Engineer: The target is a putative secreted protein from Salmonella enterica: MTWKQVNYNIQLADNNKDIVVTSVQKTDKLARSIYVMARMTVSGDSIIKKKNNSLIEIAAKKFESRDRELNQVWKSLPASARTALKQEQRVWVTKKEQQCGKLSDAKSEAIPAEKRISIYKCQLEMTIARTAYLDGSE

The starting nanobody, numbered sequentially along its chain, is: EVQLQASGGGLVQPGGSLRLSCAASGIPSILYVVSWYRQAPGKQREVVATIDIYDDTEYQDSVEGRFTISRDMAKNTVYLQMNSLKPEDTAVYFCNARRKRRESDDYWGQGTQVTVSS

Co-folded model of the target and the binder:
Amino acid sequence: MTWKQVNYNIQLADNNKDIVVTSVQKTDKLARSIYVMARMTVSGDSIIKKKNNSLIEIAAKKFESRDRELNQVWKSLPASARTALKQEQRVWVTKKEQQCGKLSDAKSEAIPAEKRISIYKCQLEMTIARTAYLDGSE
Amino acid sequence: EVQLQASGGGLVQPGGSLRLSCAASGIPSILYVVSWYRQAPGKQREVVATIDIYDDTEYQDSVEGRFTISRDMAKNTVYLQMNSLKPEDTAVYFCNARRKRRESDDYWGQGTQVTVSS
Repeated sequence: MTWKQVNYNIQLADNNKDIVVTSVQKTDKLARSIYVMARMTVSGDSIIKKKNNSLIEIAAKKFESRDRELNQVWKSLPASARTALKQEQRVWVTKKEQQCGKLSDAKSEAIPAEKRISIYKCQLEMTIARTAYLDGSE
Repeated sequence: EVQLQASGGGLVQPGGSLRLSCAASGIPSILYVVSWYRQAPGKQREVVATIDIYDDTEYQDSVEGRFTISRDMAKNTVYLQMNSLKPEDTAVYFCNARRKRRESDDYWGQGTQVTVSS
């Protein structure tokens, strides 16, 4: 007795996007219901992926804007202050990556979207705080 | 654990010179607005000289041209070079460090006595 006595074969089409359901029995309404459900699931995953990509882009843009501001504040310091603070700034960069995760991971599609977003938000918060420290606000 | 240690005071004749030092520990003084204050007997404490985080300086009118405030980055220290001293400069001198924002807590050094007498 083979699973084909149930008269359904479910497999990915050659495009790796579509679900093919085949039926060899009269009761192909069940096969159609299975096909509709499978296709709705694939469409839902695509919508979630698009939303996650948009959220990652927003988080990255916010971080990059504040990173530019930090660089501007750094450049506004006298050259003597930059020299005196250079090692402290390098230590801070290392601490930021240890605490938040690496920016290379935030840019990697191999990393889950929630983790990528979390790295950018943590890096953003630390960058805002560092900017305030350097400009005397905090 | 933040400490500002003021030193360099003493007794000097009119026309003499002294250099006061404010050595900071626990903070990078280059990121602080540092001021020298003085308090003469029976008078209120007054600001004498200020250096900001961009090295812009300001002086009380009575000392401008005679006093110079400066930083030594390597020693995390702020100096007050006092030249052409007069009896009216006699006071206890204090250093103060604050963040650029006014609402931040200030750090104060202990006073160092400067006495100018003939």

Where is the site?

Analyst: It spans the target's helices and loops around Ser76 to Glu88 and Ala132 to Glu138. Every structure and outcome here is computed, not measured. The starting binder has no reliably predicted pose.

Engineer: Then the binder's Ile30 and Arg99 have no known partners. Do Ile30→Val and Arg99→Tyr weaken the interaction?

Analyst: Yes, the predicted interaction weakens. The pose stays uncertain, so contacts cannot explain why.

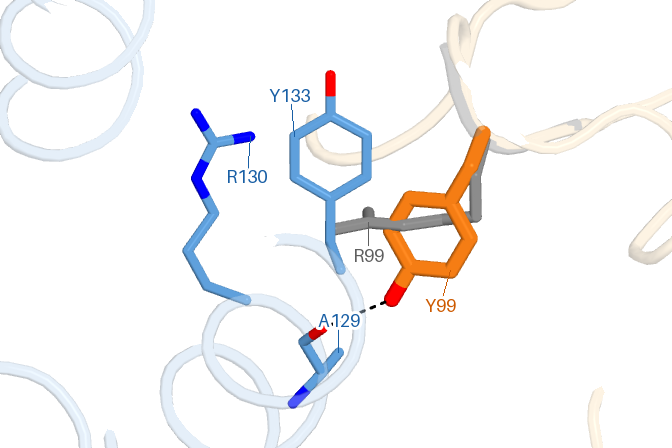
Arg99→Tyr near target Arg130 and Tyr133, with the old binder overlaid on the new pose; close-ups show old side chains gray, new ones orange and target residues blue. Each close-up shows one of several predicted models, with close polar atoms joined by dashes; some don't hold up in repeat predictions, and the text doesn't count them.

Engineer: Binder Arg101 also lacks known partners. How do Arg99→Lys and Arg101→Tyr, both in CDR3, change binding?

Analyst: They erode predicted binding, again without a dependable pose. The starting design remains the current lead.

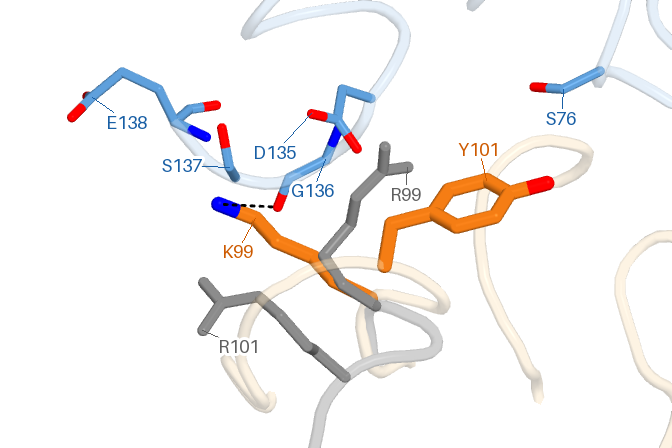
Arg99→Lys and Arg101→Tyr near target Asp135 to Glu138, with the old binder overlaid on the new pose.

Engineer: Could Asp55→Leu, at a CDR2 position with no established contact, cost the binder some grip?

Analyst: No, the predicted grip tightens, and this becomes the current lead. A pose emerges with Leu55 against target Pro78. Proline's nonpolar ring probably suits leucine better than a charged aspartate, which prefers water.

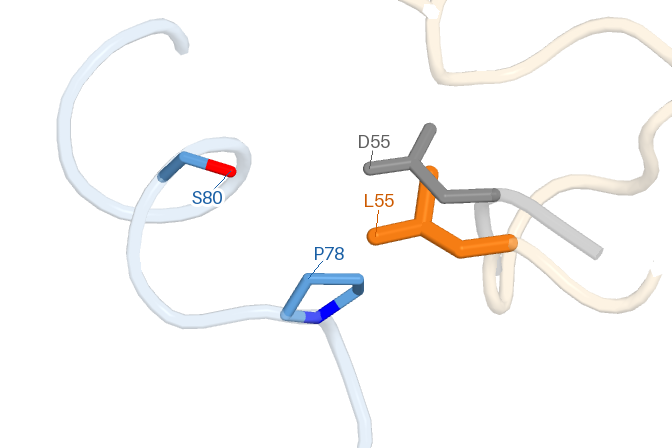
Asp55→Leu near target Pro78 and Ser80.

Engineer: In that pose, binder Tyr54 rests on target Ser76, and binder Arg101 on target Ser137. Are Tyr54→Arg and Arg101→Lys bad news?

Analyst: Yes, predicted binding suffers, and the pose becomes unreliable. Losing tyrosine's flat ring or arginine's broad tip could each matter.

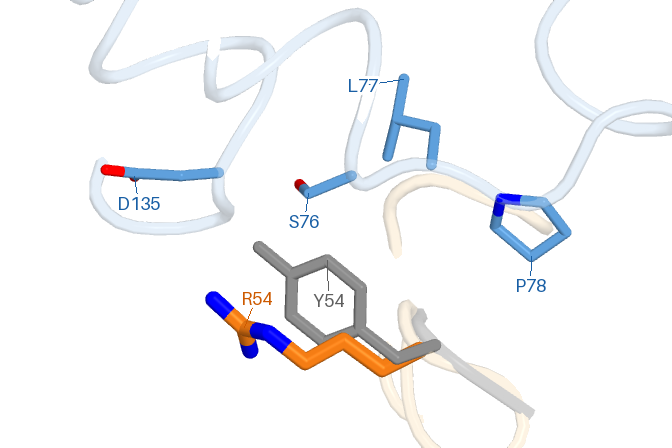
Tyr54→Arg near target Ser76 and Pro78, overlaid on the earlier pose.

Engineer: Ile30, in CDR1, lies against target Ala81 and Leu85. What happens with Ile30→Pro plus Arg101→Lys, which alters the Ser137 contact?

Analyst: Predicted binding deteriorates sharply, with no settled pose. Proline may bend the loop away from that nonpolar patch, though the lysine could contribute.

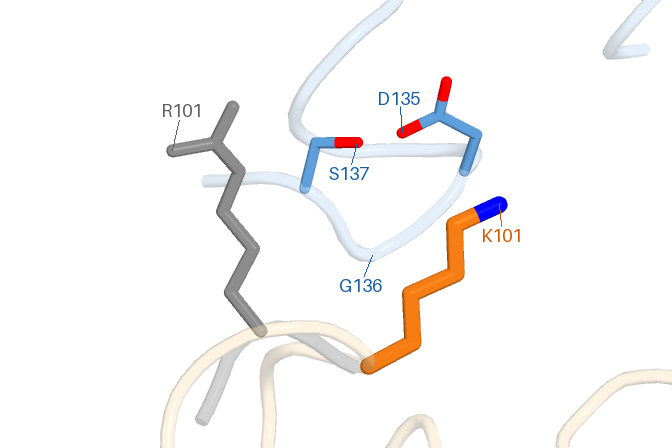
Arg101→Lys near target Asp135, Gly136 and Ser137.

Engineer: Binder Lys100 touches target Gly136, and their backbones hydrogen-bond. Does Lys100→Arg improve binding when paired with Ile30→Pro at the Ala81 and Leu85 patch?

Analyst: No, predicted binding is far worse and the pose is lost. Arginine keeps the charge and backbone, so the proline, shared with the previous design, is the likelier cause.

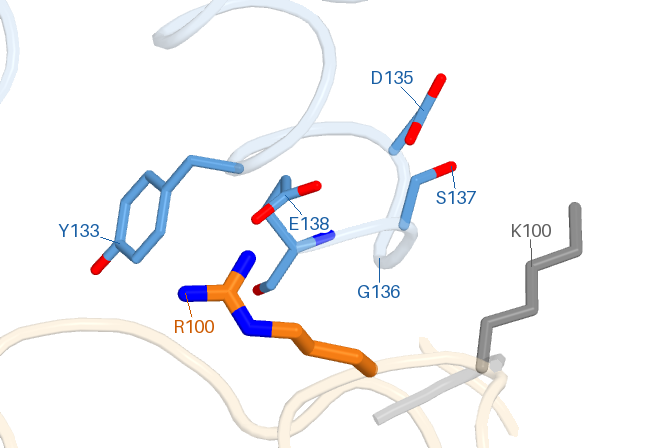
Lys100→Arg near target Asp135 and Gly136, overlaid on the earlier pose.

Engineer: Binder Leu31 nestles against target Leu85, Tyr133 and Leu134. Binder Arg99 hydrogen-bonds to the backbone of target Tyr133 and Glu138, and touches Gly136 and Glu138. Do Leu31→His and Arg99→Gln weaken the interaction?

Analyst: Yes, the modelled interaction weakens greatly, leaving no clear pose. Histidine is polar for that greasy spot, and glutamine lacks arginine's reach and charge. Either could be responsible.

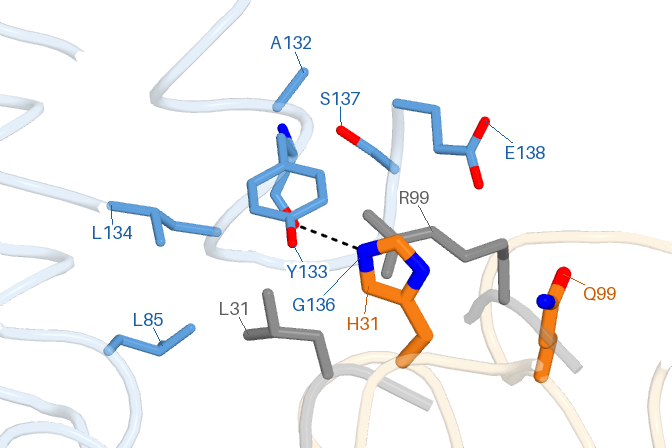
Leu31→His and Arg99→Gln near target Leu85, Tyr133, Leu134 and Glu138.

Engineer: How does binding change with Ile30→Asn, facing target Ala81 and Leu85, and Glu103→Arg, at a CDR3 position without a steady contact?

Analyst: Predicted binding erodes badly, and the pose is unresolved. A polar amide plausibly fits the nonpolar patch poorly, but the charge reversal may matter too.

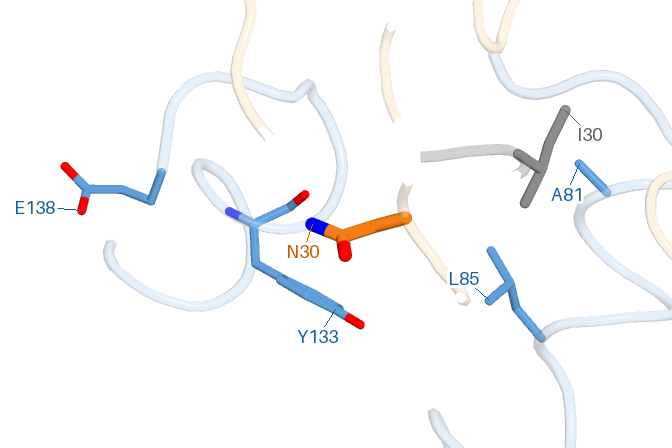
Ile30→Asn near target Ala81 and Leu85, overlaid on the earlier pose.

Engineer: Could Tyr54→Gly alone, removing the ring beside target Ser76, cost some grip?

Analyst: Yes, the predicted grip loosens drastically, and no pose holds. This isolates position 54. Glycine offers no side chain to pack and may make CDR2 floppier.

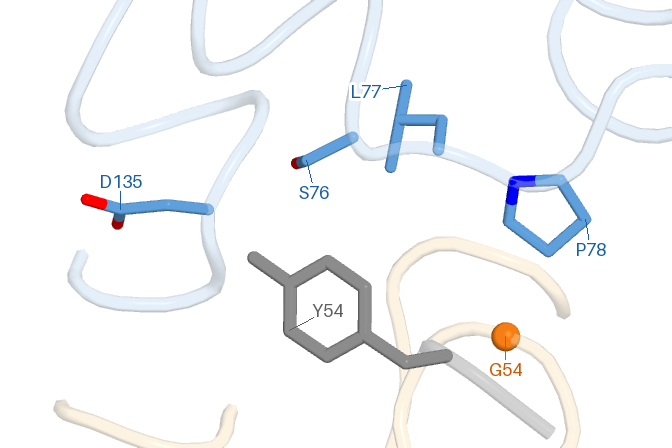
Tyr54→Gly near target Ser76, Leu77 and Pro78, overlaid on the earlier pose.

Engineer: Pro28, in CDR1, sits on target Leu85. Is Pro28→Lys bad news together with Tyr54→Lys at the Ser76 contact?

Analyst: Yes, modelled binding suffers. Lys28 only grazes target Glu88 and Tyr133, while Lys54 brushes Ser76 and Pro78. Flexible, charged chains seem to pack less snugly than the rings they replace.

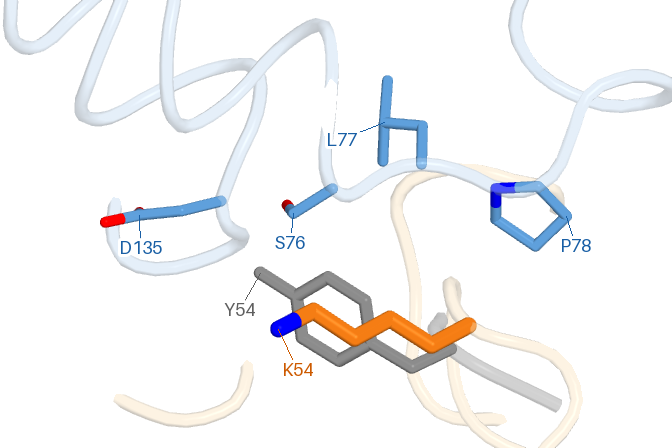
Tyr54→Lys near target Ser76 and Pro78.

Engineer: What happens with Tyr54→Ile and Leu55→Glu, where the old residues meet target Ser76 and Pro78?

Analyst: Predicted binding deteriorates severely, without a credible pose. Glutamate returns a negative charge to position 55, probably undoing leucine's benefit, and isoleucine may not substitute for a flat ring.

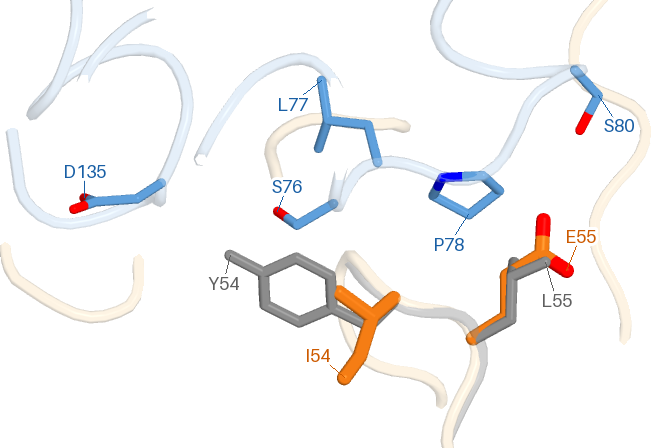
Tyr54→Ile and Leu55→Glu near target Ser76 and Pro78, overlaid on the earlier pose.

Engineer: Does Leu31→Lys alone, amid target Leu85, Tyr133 and Leu134, improve binding?

Analyst: No, it makes predicted binding much worse and leaves the pose undefined. Burying a charge among nonpolar side chains is the likely cost.

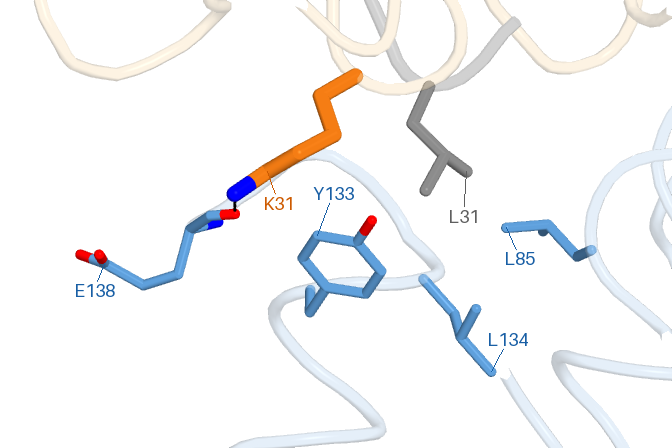
Leu31→Lys near target Leu85, Tyr133 and Leu134.

Engineer: Pro28 and Leu31 both touch target Leu85. Do Pro28→Leu and Leu31→Phe weaken the interaction?

Analyst: Yes, the computed interaction weakens greatly, and no firm pose remains. Both replacements are nonpolar, so shape seems to matter too: phenylalanine may crowd the patch, or the loop may need proline's rigidity.

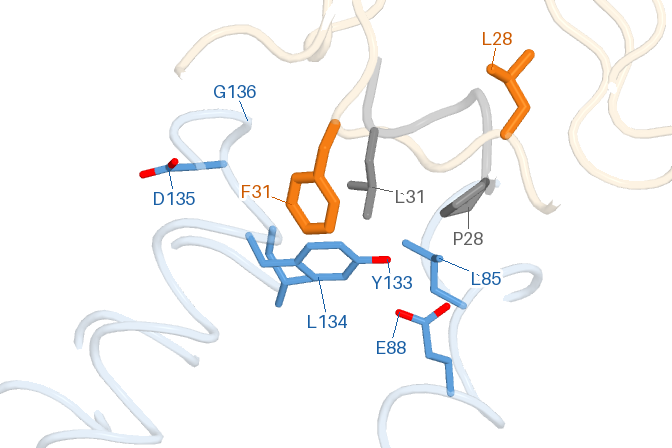
Pro28→Leu and Leu31→Phe near target Leu85, Tyr133 and Leu134, overlaid on the earlier pose.

Engineer: The current lead still carries only Asp55→Leu. How does binding change with Lys100→Arg, at target Gly136, and Asp106→Ser, at a CDR3 position with no lasting contact?

Analyst: They boost predicted binding, and both join the current lead. Arg100 keeps the Gly136 contacts, and Ser106 stays off the target. Binder Arg101 gains a backbone hydrogen bond with Gly136, while binder Arg102 meets Ser137 and forms a salt bridge with Glu138. Removing a negative charge may help CDR3 settle against this acidic tail, but neither replacement is isolated.

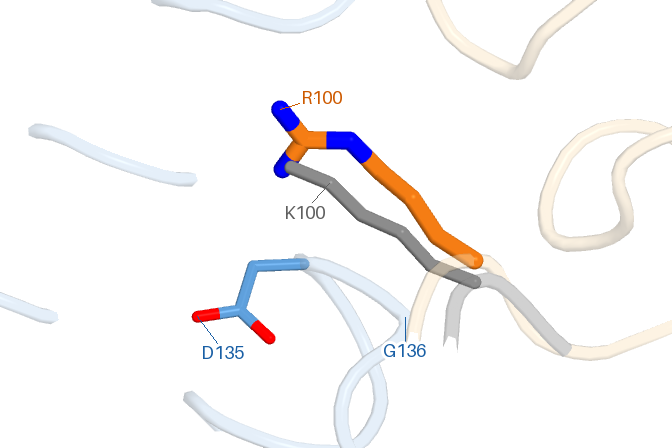
Lys100→Arg near target Asp135 and Gly136.

Engineer: Tyr54 still rests on target Ser76, and Arg101 now engages Gly136 and Ser137. Could Tyr54→Arg and Arg101→Lys cost this version some grip?

Analyst: Yes, the predicted grip loosens. Arg54 hydrogen-bonds to Ser76, Lys101 keeps its predecessor's contacts, and binder Arg100 gains a salt bridge with target Asp135, though Arg102 leaves Ser137. The contacts don't readily explain the decline, but new polar bonds may not repay the loss of the ring.

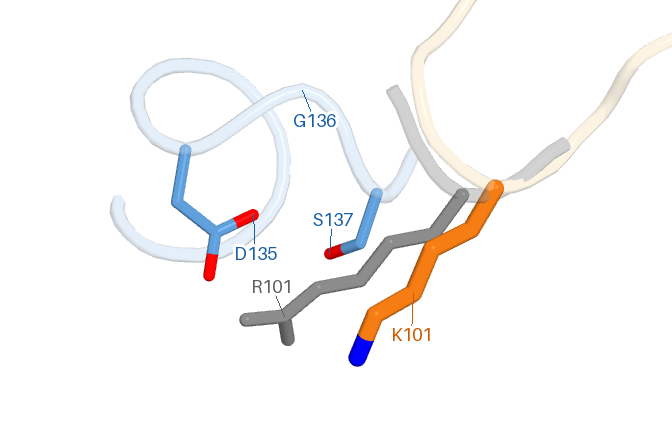
Arg101→Lys near target Asp135, Gly136 and Ser137.

Engineer: Ile53, in CDR2, touches target Asp135, and Arg100 lies against target Gly136. Are Ile53→Met and Arg100→Lys bad news?

Analyst: No, predicted binding rises, making this the current lead. Met53 reaches both Asp135 and Gly136, while Lys100 keeps just its backbone bond to Gly136. Binder Arg101 leaves Ser137 but hydrogen-bonds to Asp135's backbone. Methionine's longer, flexible chain may fit the tail better, although the return to lysine could share the credit.

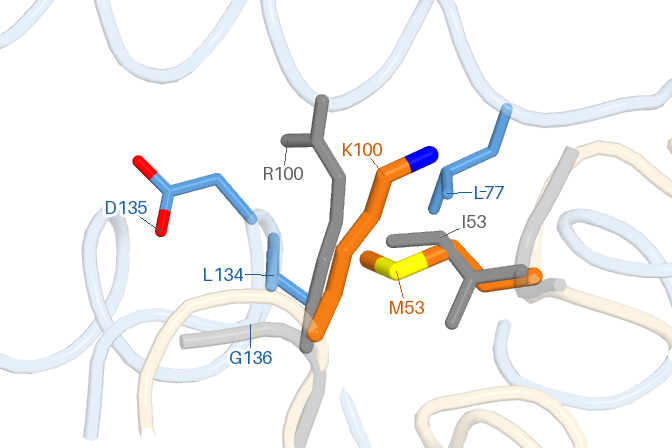
Ile53→Met and Arg100→Lys near target Leu134, Asp135 and Gly136.

Engineer: Which design is best overall?

Analyst: That one, carrying Ile53→Met, Asp55→Leu and Asp106→Ser. Its predicted binding is far better than the start's, though the modelled interface is only moderately certain. Its sequence is: EVQLQASGGGLVQPGGSLRLSCAASGIPSILYVVSWYRQAPGKQREVVATIDMYLDTEYQDSVEGRFTISRDMAKNTVYLQMNSLKPEDTAVYFCNARRKRRESDSYWGQGTQVTVSS

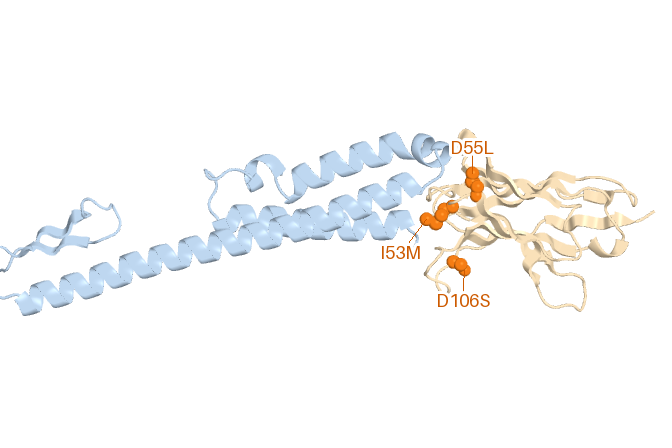
The final complex, with the target pale blue, the binder pale orange and side chains that differ from the start as orange spheres.

Engineer: So what does this target want from a binder?

Analyst: The predictions favor closely fitting nonpolar residues on the target's helical surface. In CDR1, that means Pro28, Ile30 and Leu31 around target Leu85, with Ala81, Tyr133 and Leu134 completing the patch. In CDR2, they favor Tyr54's ring against target Ser76 and Leu77, and Leu55 on Pro78. Framework Met73 also touches target Ser80.

At the target's acidic tail, they favor binder Met53 beside Asp135 and Gly136, and a positively charged CDR3. Arg99 and Arg101 hydrogen-bond to the target's backbone, and Arg102 pairs with Glu138. Position 100 bonds through its backbone and appears to accept lysine or arginine.

They argue against charge at binder position 31, an acid at 55 and glycine at 54. On evidence from paired replacements, they also disfavor proline or asparagine at 30, histidine or phenylalanine at 31, and swapping out Pro28 or giving up Tyr54's ring, even for a new hydrogen bond.